Scientist: How does a binder cover a surface where greasy side chains lie among charged ones? That is the problem on this bacterial DUF503 domain-containing protein, whose strands expose isoleucines and valines alongside several carboxylates and an arginine. The binder is a nanobody, and numbering runs sequentially along each chain, with no antibody scheme.

Target sequence: MNVGVLILILQIPGCSSLKEKRGRLKPLLSRLQKEFKLSAAEVDDHDIWGRTVVACALVSNNAQHTQSALQKVANWVEREWRDMQLEDAQIEII

Starting nanobody: QVQLVESGGGLVQVGGSLRLSCVVSGSVLNIIIMGWYRQAPGKRREMVADITRRGKALYAGSVKGRFTISRDNAKKTSYLQMNNVKPEDTGVYYCRLSSFNSYWGQGTQVTVSS

Predicted complex (target, then binder):
């Protein structure tokens, strides 16, 4: 059994309040969960307006397929989620 | 087993400089963000600066232009260069590490004297 974790560090240009940040973040989390059928949540920077740290997780029995699936998620976020700018993506298999 | 060891705290004159260091030891998977927080007497702990693995730093408005954070990923170390210090900078400075959990050091006292 493996747990794959993807950590996304995303910049939120022009964000001027925590309320605005949460409004931008909620659609991203919902889309990650629904599009890729994984768990997703903000795990750091809760009080920081211009940046968010999001973790995505999935359980598998094939580490190589999990790595590839999480890399596809990271690539999708970078190319398609223009509301935010992807600074870094890190994948761990636990 | 993850330990964060701060060093470099102490007394410093108003307008002076001080450099804090934080070394991470033990097993930690991925260090995402390294940072410094501080707590003055009677106040909540507040973020001072942090820095991502790729070198992007954020600063509290009260220290921007005076403090510089950096990190050495190979040594698992962060540095806080404190220049032009003010009495308001007095407090306990805590090193913070974000991996999959938050880890905190025990704190180092910085006292700015006139």
């Amino acid at each position: 059994m493996n747990v794959g974790v993807l950590i996304l560090i995303l910049q939120i240009p022009g964000c001027s309040s925590l309320k605005e940040k949460r409004g931008r973040l909620k659609p991203l989390l919902s889309r990650l969960q629904k599009e890729f059928k994984l768990s997703a949540a903000e795990v750091d920077d809760h009080d920081i307006w211009g940046r968010t740290v999001v973790a995505c997780a999935l359980v598998s029995n094939n580490a190589q397929h999990t790595q590839s699936a999480l890399q596809k998620v990271a690539n999708w976020v970078e190319r398609e989620w223009r509301d935010m700018q992807l600074e870094d993506a890190q994948i761990e298999i636990i | 087993q993850v330990q964060l060891v701060e060093s470099g705290g102490g007394l410093v004159q108003v307008g002076g400089s001080l450099r804090l260091s934080c070394v991470v030891s033990g097993s930690v998977l991925n260090i995402i963000i390294m940072g410094w927080y501080r707590q003055a007497p009677g106040k909540r702990r507040e973020m001072v600066a942090d820095i991502t693995r790729r070198g992007k730093a954020l600063y509290a408005g009260s220290v921007k232009g005076r403090f510089t954070i950096s990190r050495d990923n190979a040594k698992k170390t962060s540095y806080l260069q404190m220049n032009n210090v003010k009495p308001e900078d007095t407090g306990v400075y805590y090193c913070r590490l974000s991996s999959f959990n938050s880890y905190w050091g025990q704190g180092t006292q910085v006292t700015v004297s006139s």

Colleague: All structures and binding outcomes here are computed, not measured. In the starting model, the binder's Ile32 in CDR1 and Phe100 in CDR3 cover hydrophobic target residues, while CDR2 lies against the target's Arg51, Glu87 and Asp88. Each variant is compared with the parent sequence, meaning the best design so far.

Scientist: Say whether N30D hurts or helps binding to the target.

Colleague: It hurts, in the prediction. The binder's Asn30, in CDR1, hydrogen-bonds to the target's Glu92. Aspartate cannot donate that bond and may repel the glutamate, but the variant's placement is too uncertain to confirm this.

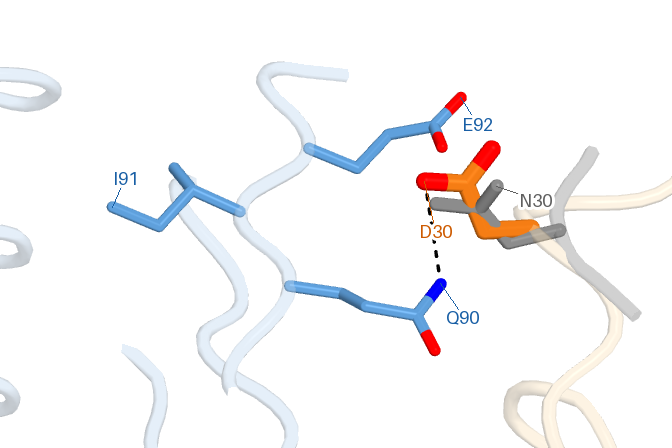
N30D near the target's Gln90 and Glu92, with the old side chain gray, the new one orange and target residues blue. Only one of the repeated predictions is pictured each time, with dashes for its possible hydrogen bonds; the text goes by what most predictions agree on, which may be fewer bonds.

Scientist: How is binding affected by R54Y?

Colleague: Negatively, as modelled. Arg54 in CDR2 rests against the target's Asp88 and forms a salt bridge with it. Neutral tyrosine cannot keep that pairing, a plausible cause, though there is no reliable model of its contacts.

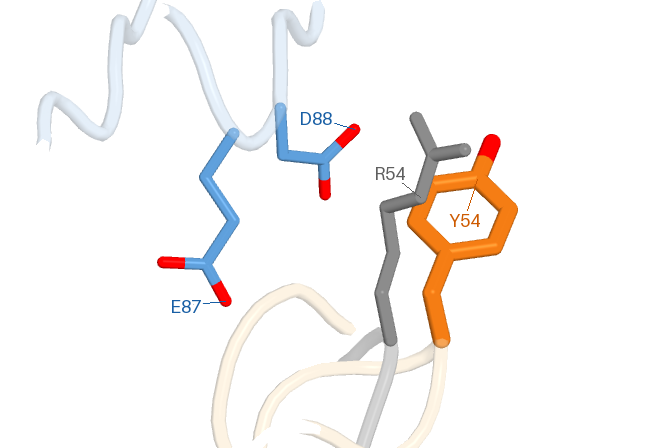
R54Y beside the target's Glu87 and Asp88.

Scientist: Is I33K bad news for binding?

Colleague: No, the prediction is good news, and Lys33 enters the parent sequence. Ile33 in CDR1 only grazes the target, whereas lysine forms salt bridges with the target's Asp44 and Asp45. It also lies against the target's like-charged Arg51, and the binder's Lys56 loses contact with the target's Gln11. Reaching both carboxylates apparently outweighs those costs.

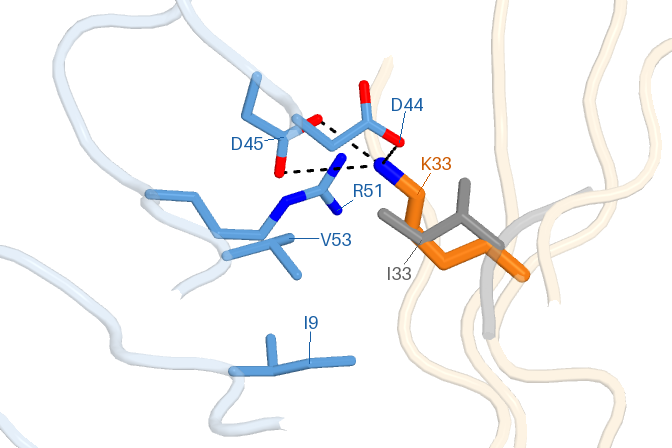
I33K among the target's Asp44, Asp45, Arg51 and Val53.

Scientist: Does N30Q impair binding?

Colleague: No, predicted binding is about the same, and Asn30 stays. The longer glutamine still lies against the target's Gln90 and moves its hydrogen bond there from Glu92, while the binder's Lys56 regains the target's Gln11. Exchanging one polar partner for another seems an even trade.

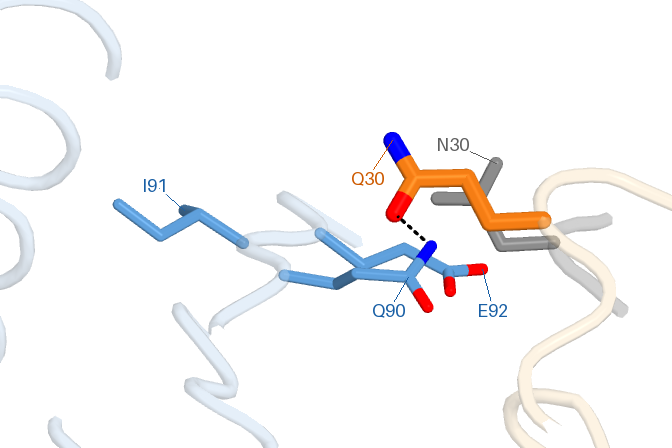
N30Q with the target's Gln90 and Glu92.

Scientist: Does I32Y hurt or help?

Colleague: It helps predicted binding and is carried forward. Ile32 sits on the target's Ile7 and Ile9. Tyrosine keeps both, extends to Val53 and hydrogen-bonds to Asp44; the binder's Arg54 also gains contact with the target's Glu87. A ring tipped with a hydroxyl plausibly suits a hydrophobic patch with an acidic edge.

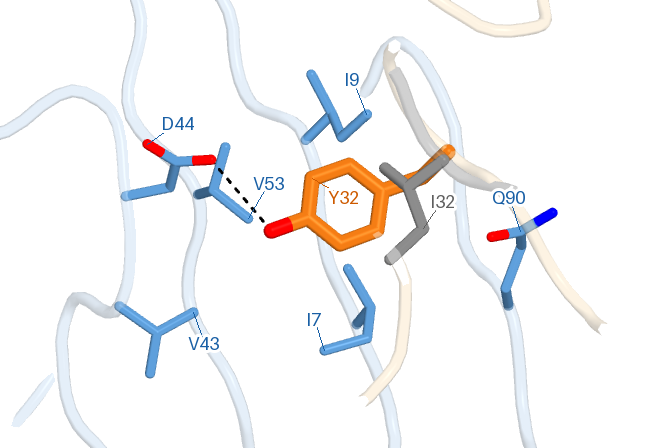
I32Y over the target's Ile7, Ile9, Asp44 and Val53.

Scientist: What does R96K do to binding?

Colleague: Very little, by the computation, so Arg96 remains. This CDR3 arginine forms a salt bridge with the target's Asp44, while the shorter lysine finds no lasting partner. The bridge may be dispensable because the binder's Tyr32 and Lys33 already engage that aspartate.

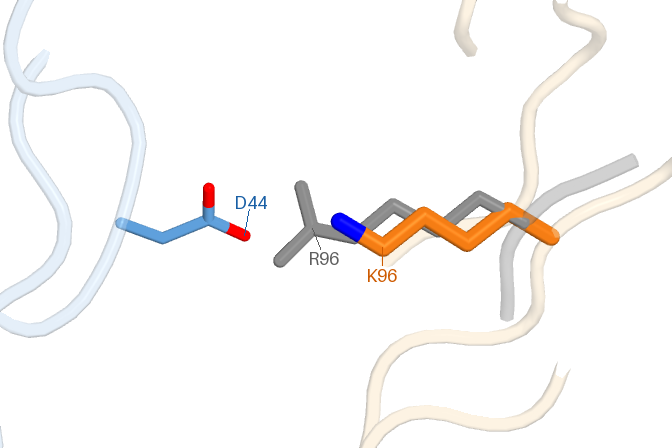
R96K near the target's Asp44.

Scientist: Is R53F bad news?

Colleague: Yes, predicted binding is far worse. Arg53 in CDR2 makes a salt bridge with the target's Asp88 and leans on Gln90. Phenylalanine keeps only the Gln90 contact, and the binder's Thr52 and Arg54 both lose their packing against the target's Glu87. Bulk seems a poor replacement for charge here.

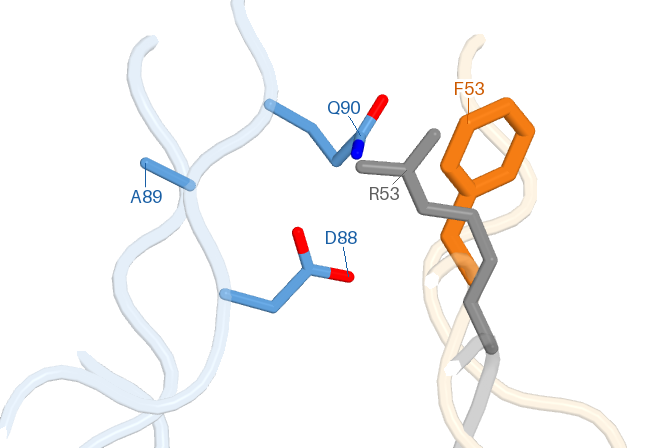
R53F beside the target's Asp88, Ala89 and Gln90.

Scientist: Does K56S impair binding to the target?

Colleague: No, it improves computed binding, and Ser56 joins the parent sequence. Lys56 in CDR2 rests on the target's Glu87 without forming a salt bridge, while serine only skims Gln11, Arg51 and Glu87. These contacts do not explain the gain.

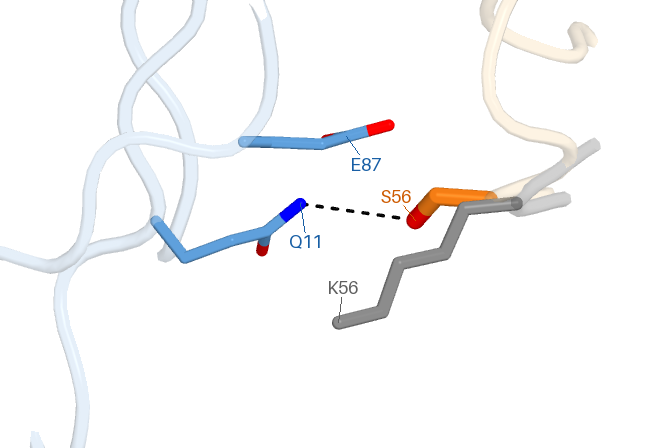
K56S near the target's Gln11 and Glu87.

Scientist: Say whether Y32L hurts or helps.

Colleague: It is predicted to hurt badly. Leucine touches the target's Ile7 and Gln90, giving up tyrosine's contacts with Ile9 and Val53 and its hydrogen bond to Asp44. Being hydrophobic appears insufficient without the shape and reach to span this patch.

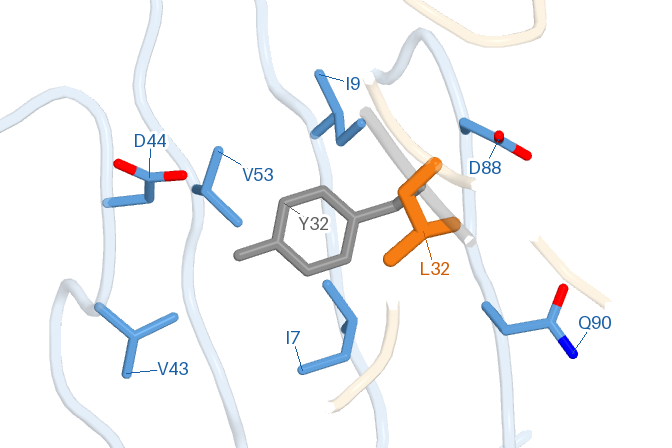
Y32L with the target's Ile7, Ile9, Asp44, Val53 and Gln90.

Scientist: How is binding affected by R53P?

Colleague: Very negatively, in the model. Proline loses arginine's salt bridge to the target's Asp88 and hardly reaches the surface. At the target's Asp44, the binder's Tyr32 gains packing but Arg96 loses its bridge. The missing charge at position 53 probably matters, and proline's rigid backbone may also disturb the loop.

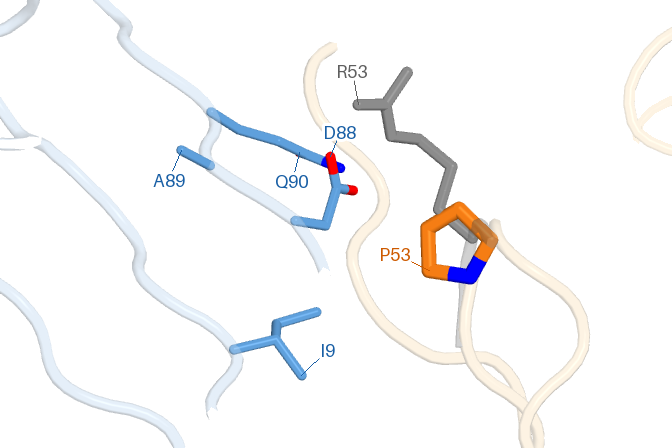
R53P near the target's Ile9, Asp88 and Gln90.

Scientist: Is R96F bad news for the nanobody's binding?

Colleague: Neither good nor bad, as predicted, and the parent sequence keeps Arg96. Phenylalanine gives up the bridge to the target's Asp44 and makes no persistent contact, while the binder's Ser56 gains a hydrogen bond to the target's Glu87. Together with R96K, this suggests the bridge contributes little.

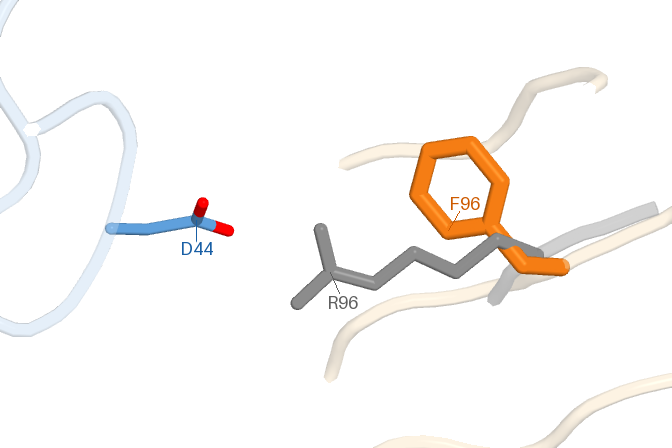
R96F beside the target's Asp44.

Scientist: Does T52S impair binding?

Colleague: Yes, modelled binding is severely impaired. Thr52 in CDR2 nestles against the target's Ile9, Arg51 and Glu87 and hydrogen-bonds to Glu87. Serine, one methyl smaller, keeps the bond but loses the packing. New hydrogen bonds from the binder's Asn30 to the target's Glu92, and from its Arg53 to the target's Ala89 backbone, do not compensate. The methyl's fit therefore looks important.

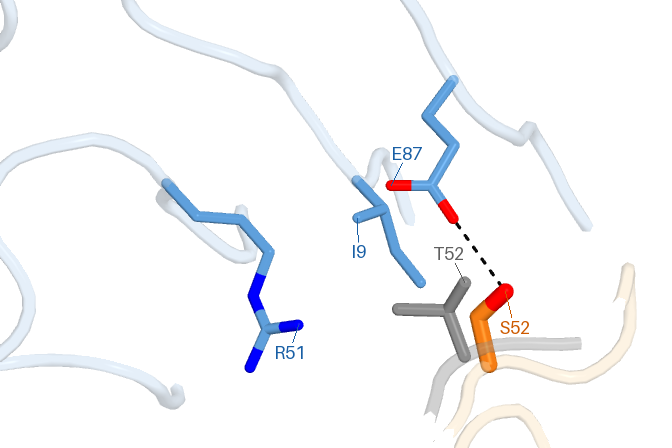
T52S among the target's Ile9, Arg51 and Glu87.

Scientist: Does R53T help or hurt?

Colleague: It hurts predicted binding. Threonine replaces the salt bridge to the target's Asp88 with a hydrogen bond and loses the Gln90 contact. Elsewhere, the binder's Leu29 and Phe100 pick up the target's Glu92, and its Ile31 backbone bonds to Gln90. Keeping a polar link to Asp88 may be why threonine costs less than phenylalanine or proline.

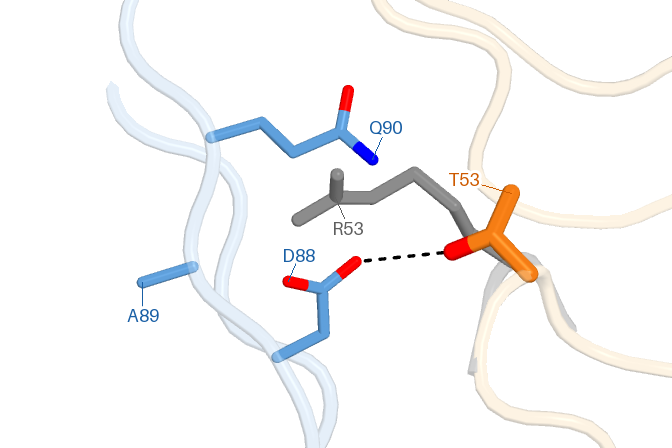
R53T with the target's Asp88, Ala89 and Gln90.

Scientist: How does F100I affect binding?

Colleague: Positively, according to the prediction, and the substitution is kept. In the current parent sequence, Phe100 in CDR3 contacts the target's Val5 and Ile94. Isoleucine holds both and adds Glu92. The binder's Leu29 also meets that glutamate, its Asn30 hydrogen-bonds to it, and its Tyr32 settles against the target's Asp44. The smaller, branched side chain may let CDR1 seat more closely.

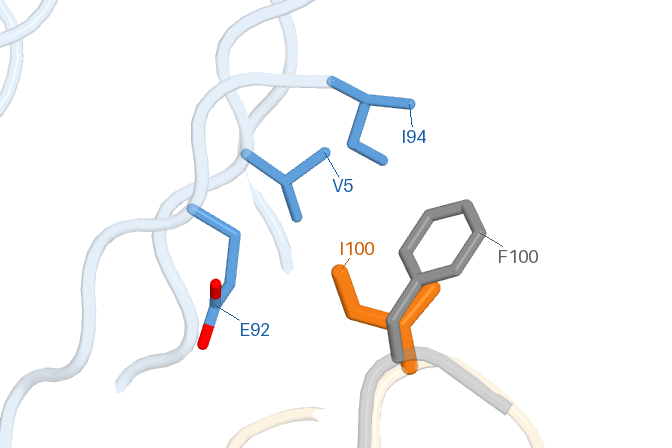
F100I beside the target's Val5, Glu92 and Ile94.

Scientist: Is Y32N bad news?

Colleague: Yes, binding is expected to weaken. Tyrosine covers the target's Ile7, Ile9, Asp44 and Val53, while asparagine retains only Ile7. Although its amide can form hydrogen bonds, it is probably too short to make the one to Asp44.

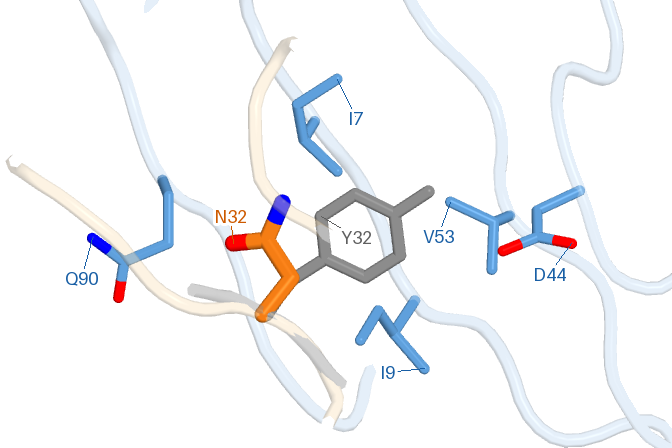
Y32N over the target's Ile7, Ile9, Asp44 and Val53.

Scientist: Does Y32R impair binding?

Colleague: Yes, greatly, in the prediction. Arginine keeps the target's Ile7 but leaves Ile9, Val53 and Asp44 for Gln90 and a salt bridge with Glu92. The binder's Leu29 and Thr52 also lose contact with the target's Glu92 and Arg51, respectively. A new charge pair apparently cannot repay the lost coverage.

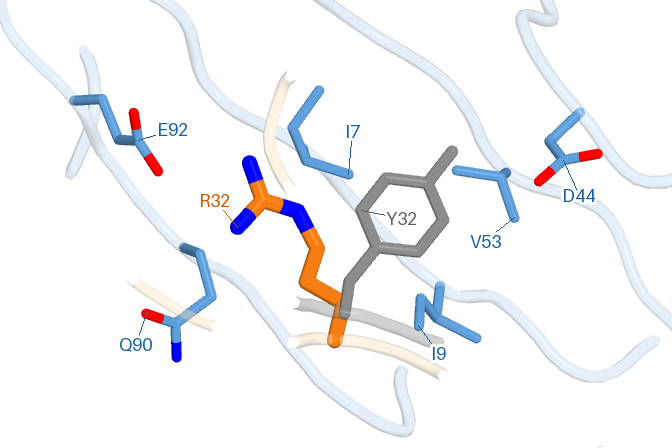
Y32R with the target's Ile7, Ile9, Asp44, Gln90 and Glu92.

Scientist: Say whether Y32W hurts or helps.

Colleague: It hurts, as computed, so Tyr32 stays. Tryptophan still covers the target's Ile7, Ile9 and Val53 and hydrogen-bonds to Asp44, losing only the packing against that aspartate. Such similar contacts explain little; the larger ring may simply fit less well.

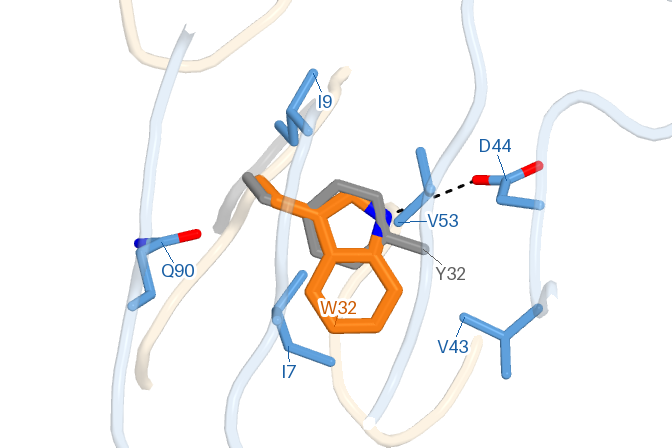
Y32W against the target's Ile7, Ile9, Asp44 and Val53.

Scientist: Which design is best overall?

Colleague: The one carrying I32Y, I33K, K56S and F100I. It is predicted to bind far better than the starting nanobody, and its interface is modelled with confidence.

Final sequence: QVQLVESGGGLVQVGGSLRLSCVVSGSVLNIYKMGWYRQAPGKRREMVADITRRGSALYAGSVKGRFTISRDNAKKTSYLQMNNVKPEDTGVYYCRLSSINSYWGQGTQVTVSS

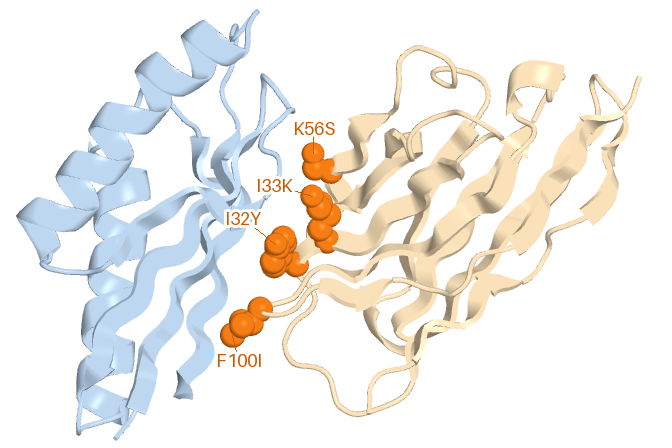
The whole final complex, with the target pale blue, the binder pale orange and the side chains that differ from the start as orange spheres.

Scientist: What does this target want from a binder?

Colleague: The predictions favor closely fitted packing on the strands, with positive charges placed against particular carboxylates. At binder position 32 they prefer tyrosine, which spans the target's Ile7, Ile9 and Val53 and bonds to Asp44. They prefer threonine to serine at 52, for packing as well as a hydrogen bond, and isoleucine to phenylalanine at 100, against the target's Val5 and Ile94. For charge, they favor lysine at 33, facing the target's Asp44 and Asp45, and arginines at 53 and 54, facing its Asp88.

Positive charge is not favored everywhere: serine does better than lysine at binder position 56, and position 96 tolerates losing its salt bridge. Position 30 accepts either neutral amide. The predictions argue against aspartate there, against neutral replacements for the CDR2 arginines, and against trading Tyr32 for a side chain that offers only hydrophobicity, polarity or charge, or even for a larger ring with similar contacts.